We start with a 71-residue helical minibinder that has no well-defined position on its target, the bacterial transcription elongation factor GreA. Every structure and every shift in binding described here is a computational prediction, and none has been observed in an experiment.

Here is the target: MSKKHLLTQEGLEKLKKELDLLTGQRRKEVIERIQEAVAHGDLSENADYAQAKEEQSFIEGRIQELEEILKNAEIIKAGGHSNIVTVGSTVKVHANGSERSYTIVGSNEANPAAGKISNESVVGQKLLGSKRGDKVSIETPGGKSMYEVLEIS

And here is the starting design: MSERRVRELFELLLRKMREAIRRGDFEEFKEYFGEYLELGSRNKRIEKEIDREKMAVLRMFHRAKRRAAAQ

Co-folded model of the target and the binder:
């Protein structure tokens, strides 16, 4: 049983567009490249054939991944609801003398450099269910840190 | 689809490819090879099992294409 993949509506549409491109056009294009490489020479020494087969493998792997994600997708709303941190919330916190913002997303949308943290991460798990004004202690590689929730949007 | 059915489809496509090569119908070969590649993309483990037969058919195609180009 595959696990559920938490997506915003925007994330879902982006992945659907990528899947449509891969299955409708990219798959056909790479097959045509393989067919052309075969038409031009001996396969044992044909770098174009080997490169095209590698691209095919990448495309088909991505298609399988996307199909699995979309089959098990669960839509969440991006921010703008309850006073409680949920998946889809953007949370402003005070920690270590500065303010930081985290957007809690499903693991498939996580991008820590952009402040998008997984609901399955240590920080994400601790922030879920918090309310404005809550102080949560989070264990990090650098030690235990106190995070104060300032805003939820 | 069962693995037995997948293997049967690969065998059918390989046969059709050989027949097209023997007739000199390289466009028909291209069509069946495209179908082979699609089936293989979804069945990598089984495709690996039959790679030797595929390579033999592709060598046959290359030889036939060289003969046609020499005319």
């Amino acid at each position: 049983m595959s696990k559920k993949h938490l997506l915003t509506q925007e994330g879902l549409e982006k992945l659907k567009k990528e899947l449509d491109l891969l299955t409708g056009q990219r798959r056909k294009e790479v097959i045509e490249r393989i067919q052309e490489a075969v038409a031009h020479g001996d396969l044992s020494e044909n770098a174009d054939y080997a490169q095209a087969k590698e691209e095919q493998s990448f495309i088909e792997g991505r298609i399988q991944e996307l199909e699995e994600i979309l089959k098990n997708a669960e839509i969440i709303k991006a921010g703008g609801h309850s006073n409680i941190v949920t998946v889809g919330s953007t949370v402003k916190v005070h920690a270590n003398g500065s303010e930081r913002s985290y957007t809690i997303v499903g693991s498939n949308e996580a991008n820590p450099a952009a402040g998008k943290i997984s609901n399955e991460s240590v920080v994400g798990q601790k922030l879920l269910g918090s309310k404005r004004g809550d102080k949560v202690s989070i264990e990090t590689p650098g030690g235990k840190s106190m995070y104060e929730v300032l805003e939820i949007s | 689809m069962s693995e037995r059915r997948v293997r049967e489809l690969f065998e059918l496509l390989l046969r059709k490819m050989r027949e097209a090569i023997r007739r000199g119908d390289f466009e028909e070969f291209k069509e069946y090879f495209g179908e082979y590649l699609e089936l293989g993309s979804r069945n990598k483990r089984i495709e690996k099992e039959i790679d030797r037969e595929k390579m033999a058919v592709l060598r046959m195609f290359h030889r036939a294409k060289r003969r046609a180009a020499a005319q």

Each mutant is made from the best binder so far, the baseline, and compared with it.

The first mutant is F33W/G34T, in the binder's second helix, where neither old residue has contacts we can trust. Predicted binding is about the same. The placement remains uncertain, and we keep the starting design.

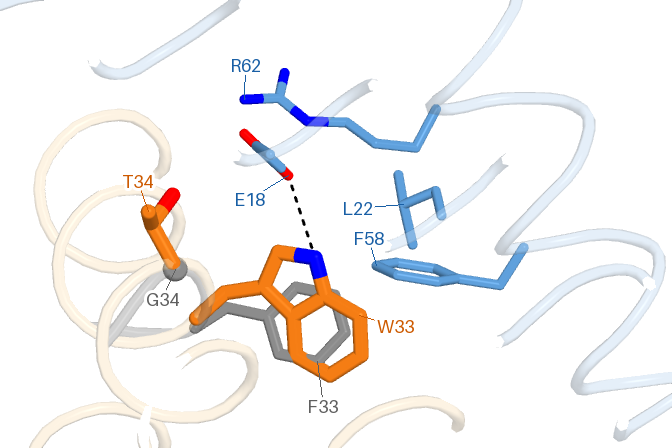
F33W/G34T near target E18, L22, F58 and R62, with the old binder laid onto the new pose; old side chains are gray, new ones orange and target residues blue. Here and below, any dashes link polar atoms that lie close in one sampled model; the description keeps to bonds found in a majority of the models.

Next, R42Q/L58R removes a positive charge from the second helix and adds one to the third, again at positions without known partners. Predicted binding is weaker. With no reliable pose, contacts cannot tell us why.

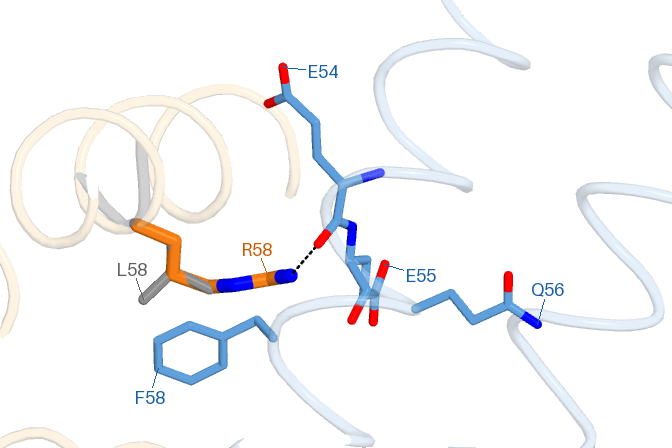
L58R near target E54, E55, Q56 and F58, with the old binder laid onto the new pose.

H62Q replaces a third-helix histidine, also without assignable contacts, with glutamine. This is expected to enhance affinity, and it becomes the baseline. The binder now takes a definite position, with Q62 hydrogen bonding to the backbone of target V38 and G41 and resting against target L43. A flexible amide probably reaches this helix end and loop in a way the histidine ring cannot.

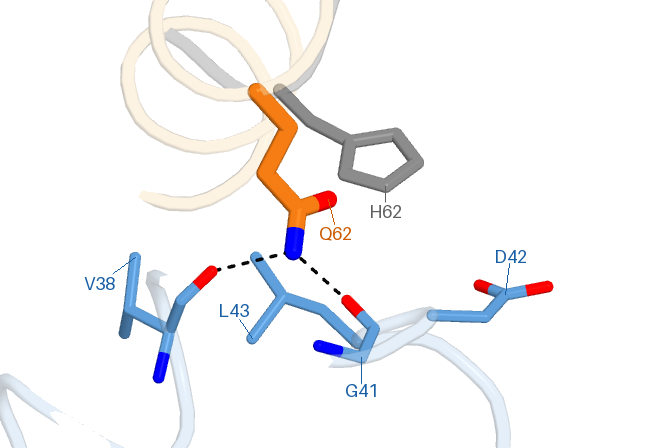
H62Q beside target V38, G41, D42 and L43.

Now consider F33K/L58Q. Binder F33 lies against target I34, Q35 and V38, and binder L58 against target V38, L43 and Y49. Predicted binding is far weaker. The pose becomes uncertain again, probably because polar side chains make poor covers for a largely nonpolar patch, though we cannot divide the blame.

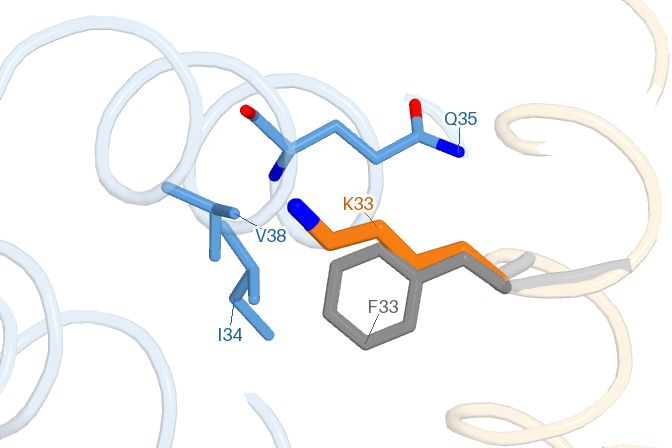
F33K laid onto the baseline pose, with target I34, Q35 and V38.

In E38R/F61Q, the old glutamate only grazes target I31 and Q56, while the phenylalanine touches target V38. The pair is expected to reduce affinity, and no dependable pose emerges. Losing the ring may expose target V38, or the new arginine may be repelled by target R27.

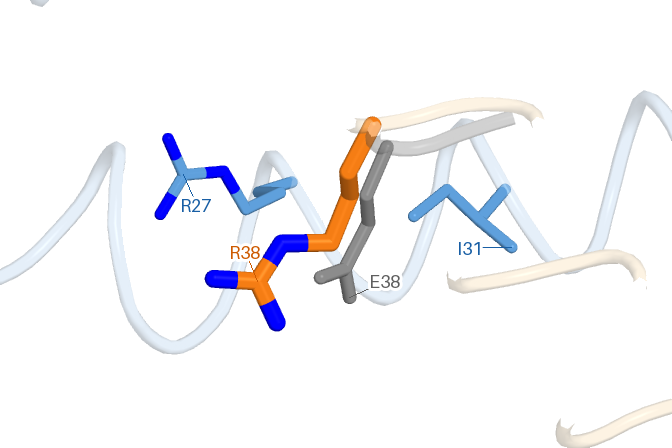
E38R with target R27 and I31.

F33S/L37V shrinks two second-helix residues. F33 covers target I34, Q35 and V38; L37 meets target I31 and I34 and has a backbone hydrogen bond to target Q56. The mutant is predicted to be severely damaging. It has no settled placement, which suggests that this face needs nonpolar bulk at one or both positions.

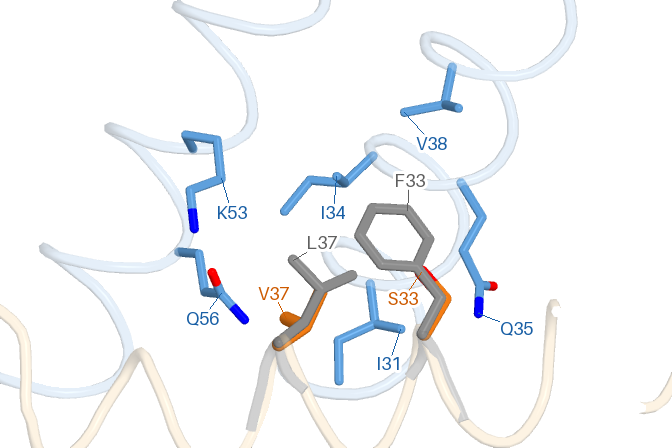
F33S/L37V laid onto the baseline pose, with target I31, I34, Q35, V38 and Q56.

L37S/Q62W alters that same leucine along with the glutamine bonded to the backbone of target V38 and G41. Predicted binding falls steeply, and the binder loses its defined position. Serine likely offers the target's isoleucines too little, and tryptophan may fit the loop poorly; either could be responsible.

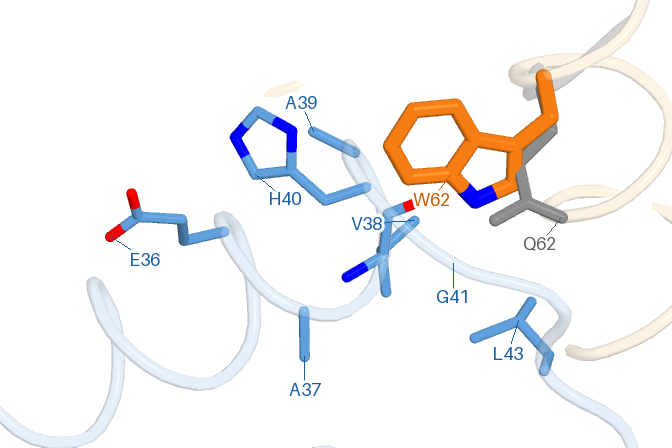
Q62W laid onto the baseline pose, near target V38, A39, H40, G41 and L43.

What about K30R/L58I? K30 leans on target Q35 and has a backbone hydrogen bond to it, while L58 touches target V38, L43 and Y49. Predicted binding is stronger, and both changes go forward. R30 keeps the lysine's contacts and adds a hydrogen bond to target Q35, while I58 retains target V38 and L43 but gives up Y49. The added bond is a plausible reason, although neither change is tested alone.

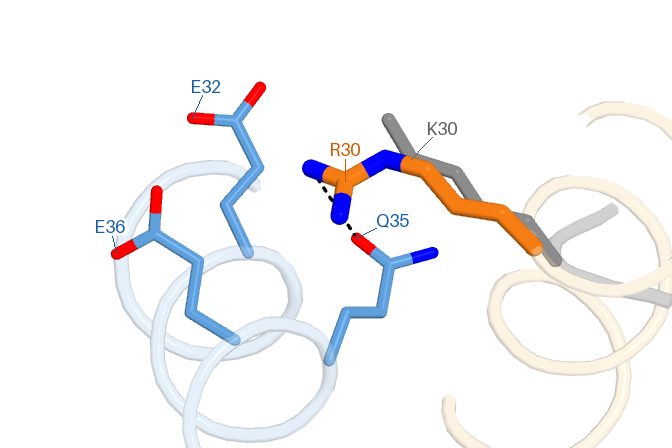
K30R with target E32, Q35 and E36.

L9E puts a charge in the first helix, replacing a leucine that makes no lasting contact with GreA. It is predicted to be tolerated, with no gain, so the baseline stays. The glutamate finds no steady partner either, as we might expect away from the interface.

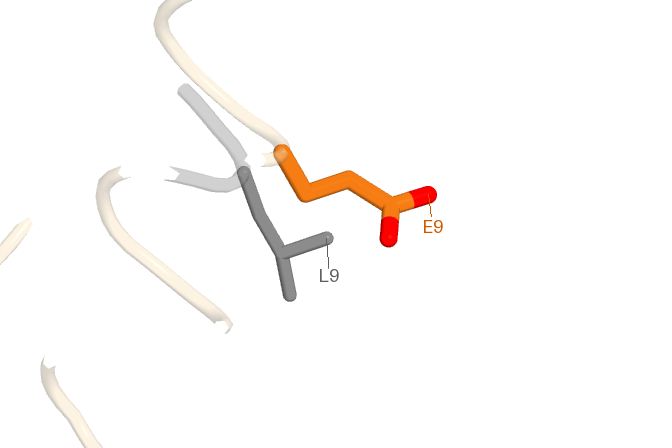
L9E, with no target residue close enough to draw.

I58L/F61E restores leucine where isoleucine touches target V38 and L43, and replaces the ring now lying over target V38 and A39. This is predicted to diminish binding. L58 keeps the isoleucine's partners, but E61 has no steady contact, and the hydrogen bonds from binder R30 to target Q35 and binder K65 to the backbone of target A39 disappear. The lost ring seems the likelier cause, though the reversion may contribute.

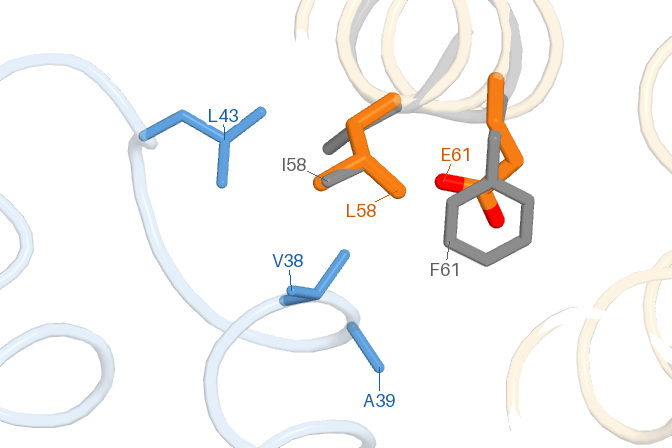
I58L/F61E with target V38, A39 and L43.

K65E reverses the charge of the lysine that bonds to the backbone of target A39. Predicted binding is weaker. E65 hardly reaches that alanine, and binder E38 loses touch with target I31. Lysine can donate a hydrogen bond to a backbone carbonyl and glutamate cannot, which probably explains the result.

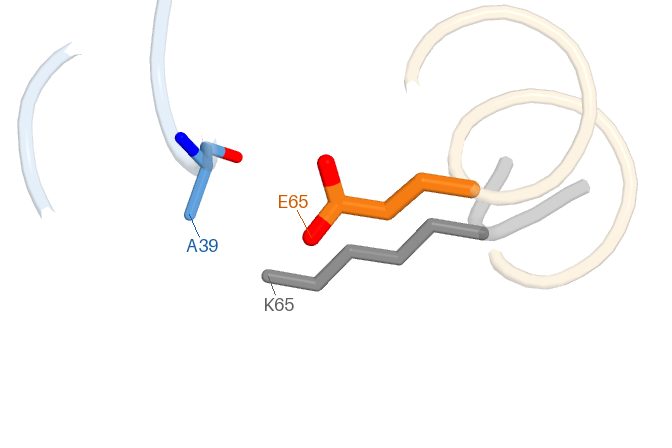
K65E beside target A39.

I58W puts tryptophan where isoleucine nestles against target V38 and L43. This is expected to reduce affinity greatly. No reliable pose remains. Since leucine and isoleucine both fit here, the likely problem is a ring too large for the space.

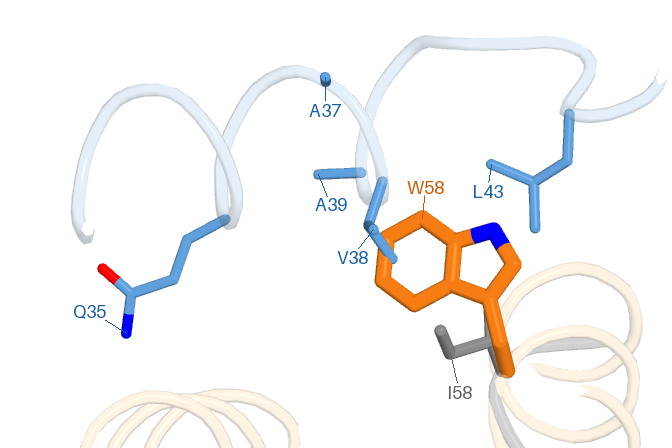
I58W laid onto the baseline pose, near target Q35, V38, A39 and L43.

R30K/Q62F changes the arginine bonded to target Q35 and the glutamine bonded to the backbone of target V38 and G41. Predicted binding is much weaker, and the placement becomes unclear. An earlier baseline held its pose with K30, so suspicion falls mainly on F62, whose side chain cannot make glutamine's hydrogen bonds.

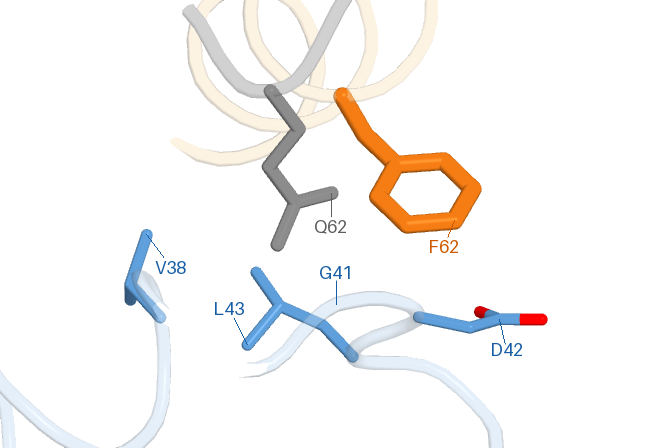
Q62F with target V38, G41, D42 and L43.

E38D shortens an acidic side chain that rests against target I31. The change is predicted to be advantageous and joins the baseline. D38 touches the same isoleucine, so the contacts do not explain the gain.

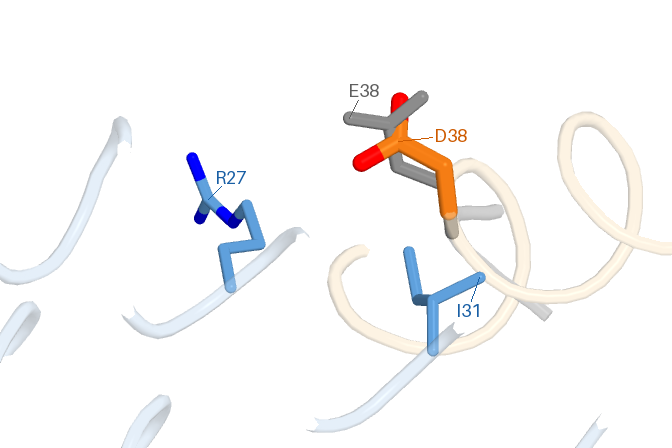
E38D with target R27 and I31.

In S41E/K44G, the serine sits against target Q56 and E60, and the lysine hydrogen bonds to target S57. Together the changes are predicted to diminish binding. E41 gains a salt bridge with target R27 and a hydrogen bond to target Q56, but lies near the negative charge of target E60. G44 has no steady contact, binder L37 loses its backbone bond to target Q56, and binder M55 and I58 leave target L43. Repulsion, the lost lysine or a helix loosened by glycine may outweigh the new bonds.

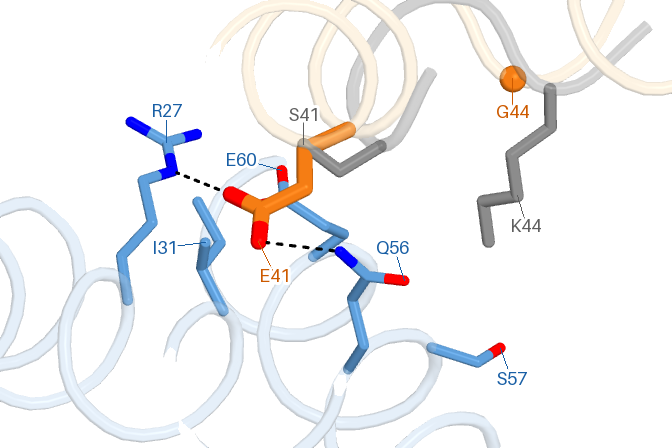
S41E/K44G with target R27, I31, Q56, S57 and E60.

S41L/K54Y changes the same serine, beside target Q56 and E60, and a lysine that bonds to target Y49 near the positive target K53. Predicted binding is essentially unchanged, and the baseline stands. L41 extends its reach to target R27 and I59, and Y54 keeps the hydrogen bond without the repulsion. Binder D38 and R42 form salt bridges with target R27 and E67 respectively, and binder K44 meets target E60. Why these additions bring no benefit is unclear.

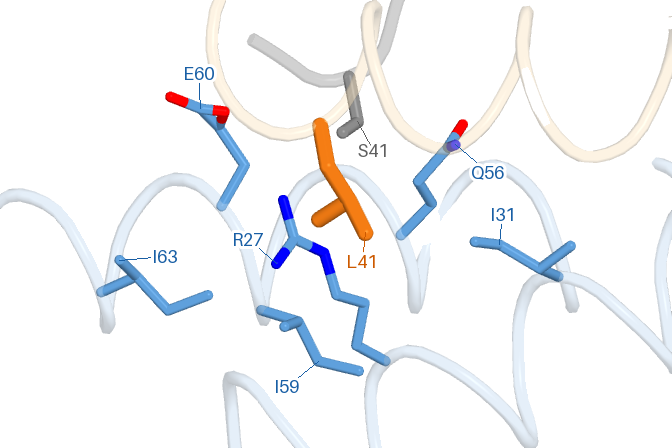
S41L with target R27, Q56, I59 and E60.

E11R/S41A pairs a charge reversal at a first-helix position without steady target contact with another change to the serine beside target Q56 and E60. This is predicted to boost binding, and both changes are kept. R11 has no regular partner, and A41 keeps the serine's neighbors. Alanine may stabilize the helix, or arginine may act through overall charge; the contacts do not settle it.

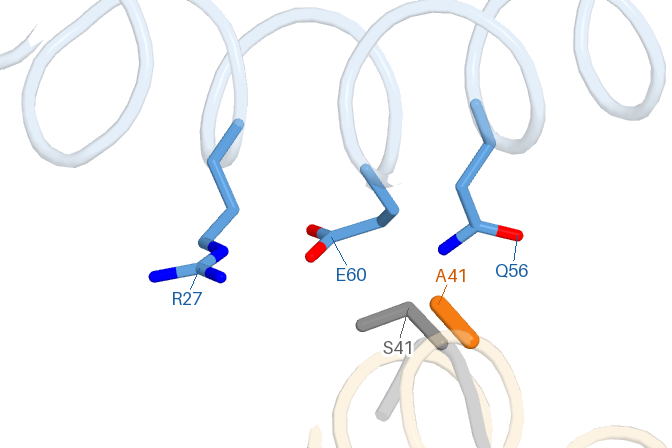
S41A with target R27, Q56 and E60.

That gives us the best design, E11R/K30R/E38D/S41A/L58I/H62Q, with a confidently modelled interface and far stronger predicted binding than the start.

Its sequence is: MSERRVRELFRLLLRKMREAIRRGDFEEFREYFGEYLDLGARNKRIEKEIDREKMAVIRMFQRAKRRAAAQ

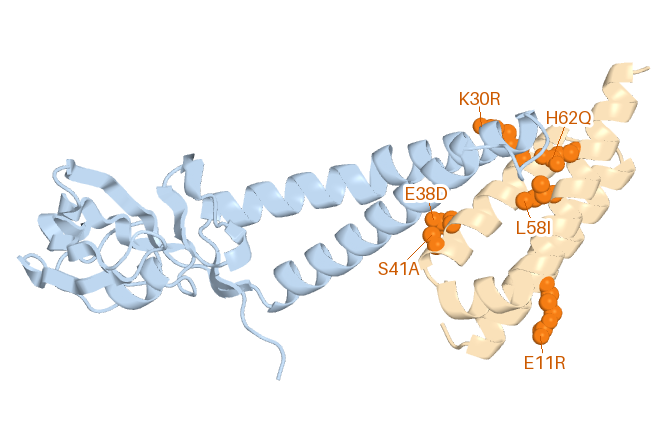
The final complex, with the target pale blue, the binder pale orange and side chains that differ from the start as orange spheres.

So what does GreA want from a binder? The predictions favor a nonpolar center of well-matched size. Binder F33 and L37 cover target I31, I34 and V38 between them, while binder M55, I58 and F61 cover target V38, A39 and L43. Position 58 suits a medium-sized aliphatic side chain.

Around that center they favor hydrogen bond donors. The clearest cases are binder Q62, reaching the backbone of target V38 and G41, and binder K65, reaching that of target A39. Binder R30, K44 and K54 bond to target Q35, S57 and Y49, although their separate contributions are untested. At the edge, the favored binder residues are short: aspartate at 38 and, less certainly, alanine at 41.

The predictions argue against tryptophan at binder position 58 and glutamate at 65. On the evidence of paired changes, they also discourage polar replacements at 33, 37, 58 and 61, and aromatic rings at 62. And they give us little reason to chase salt bridges at the edge, especially when contacts in the nonpolar center are lost along the way.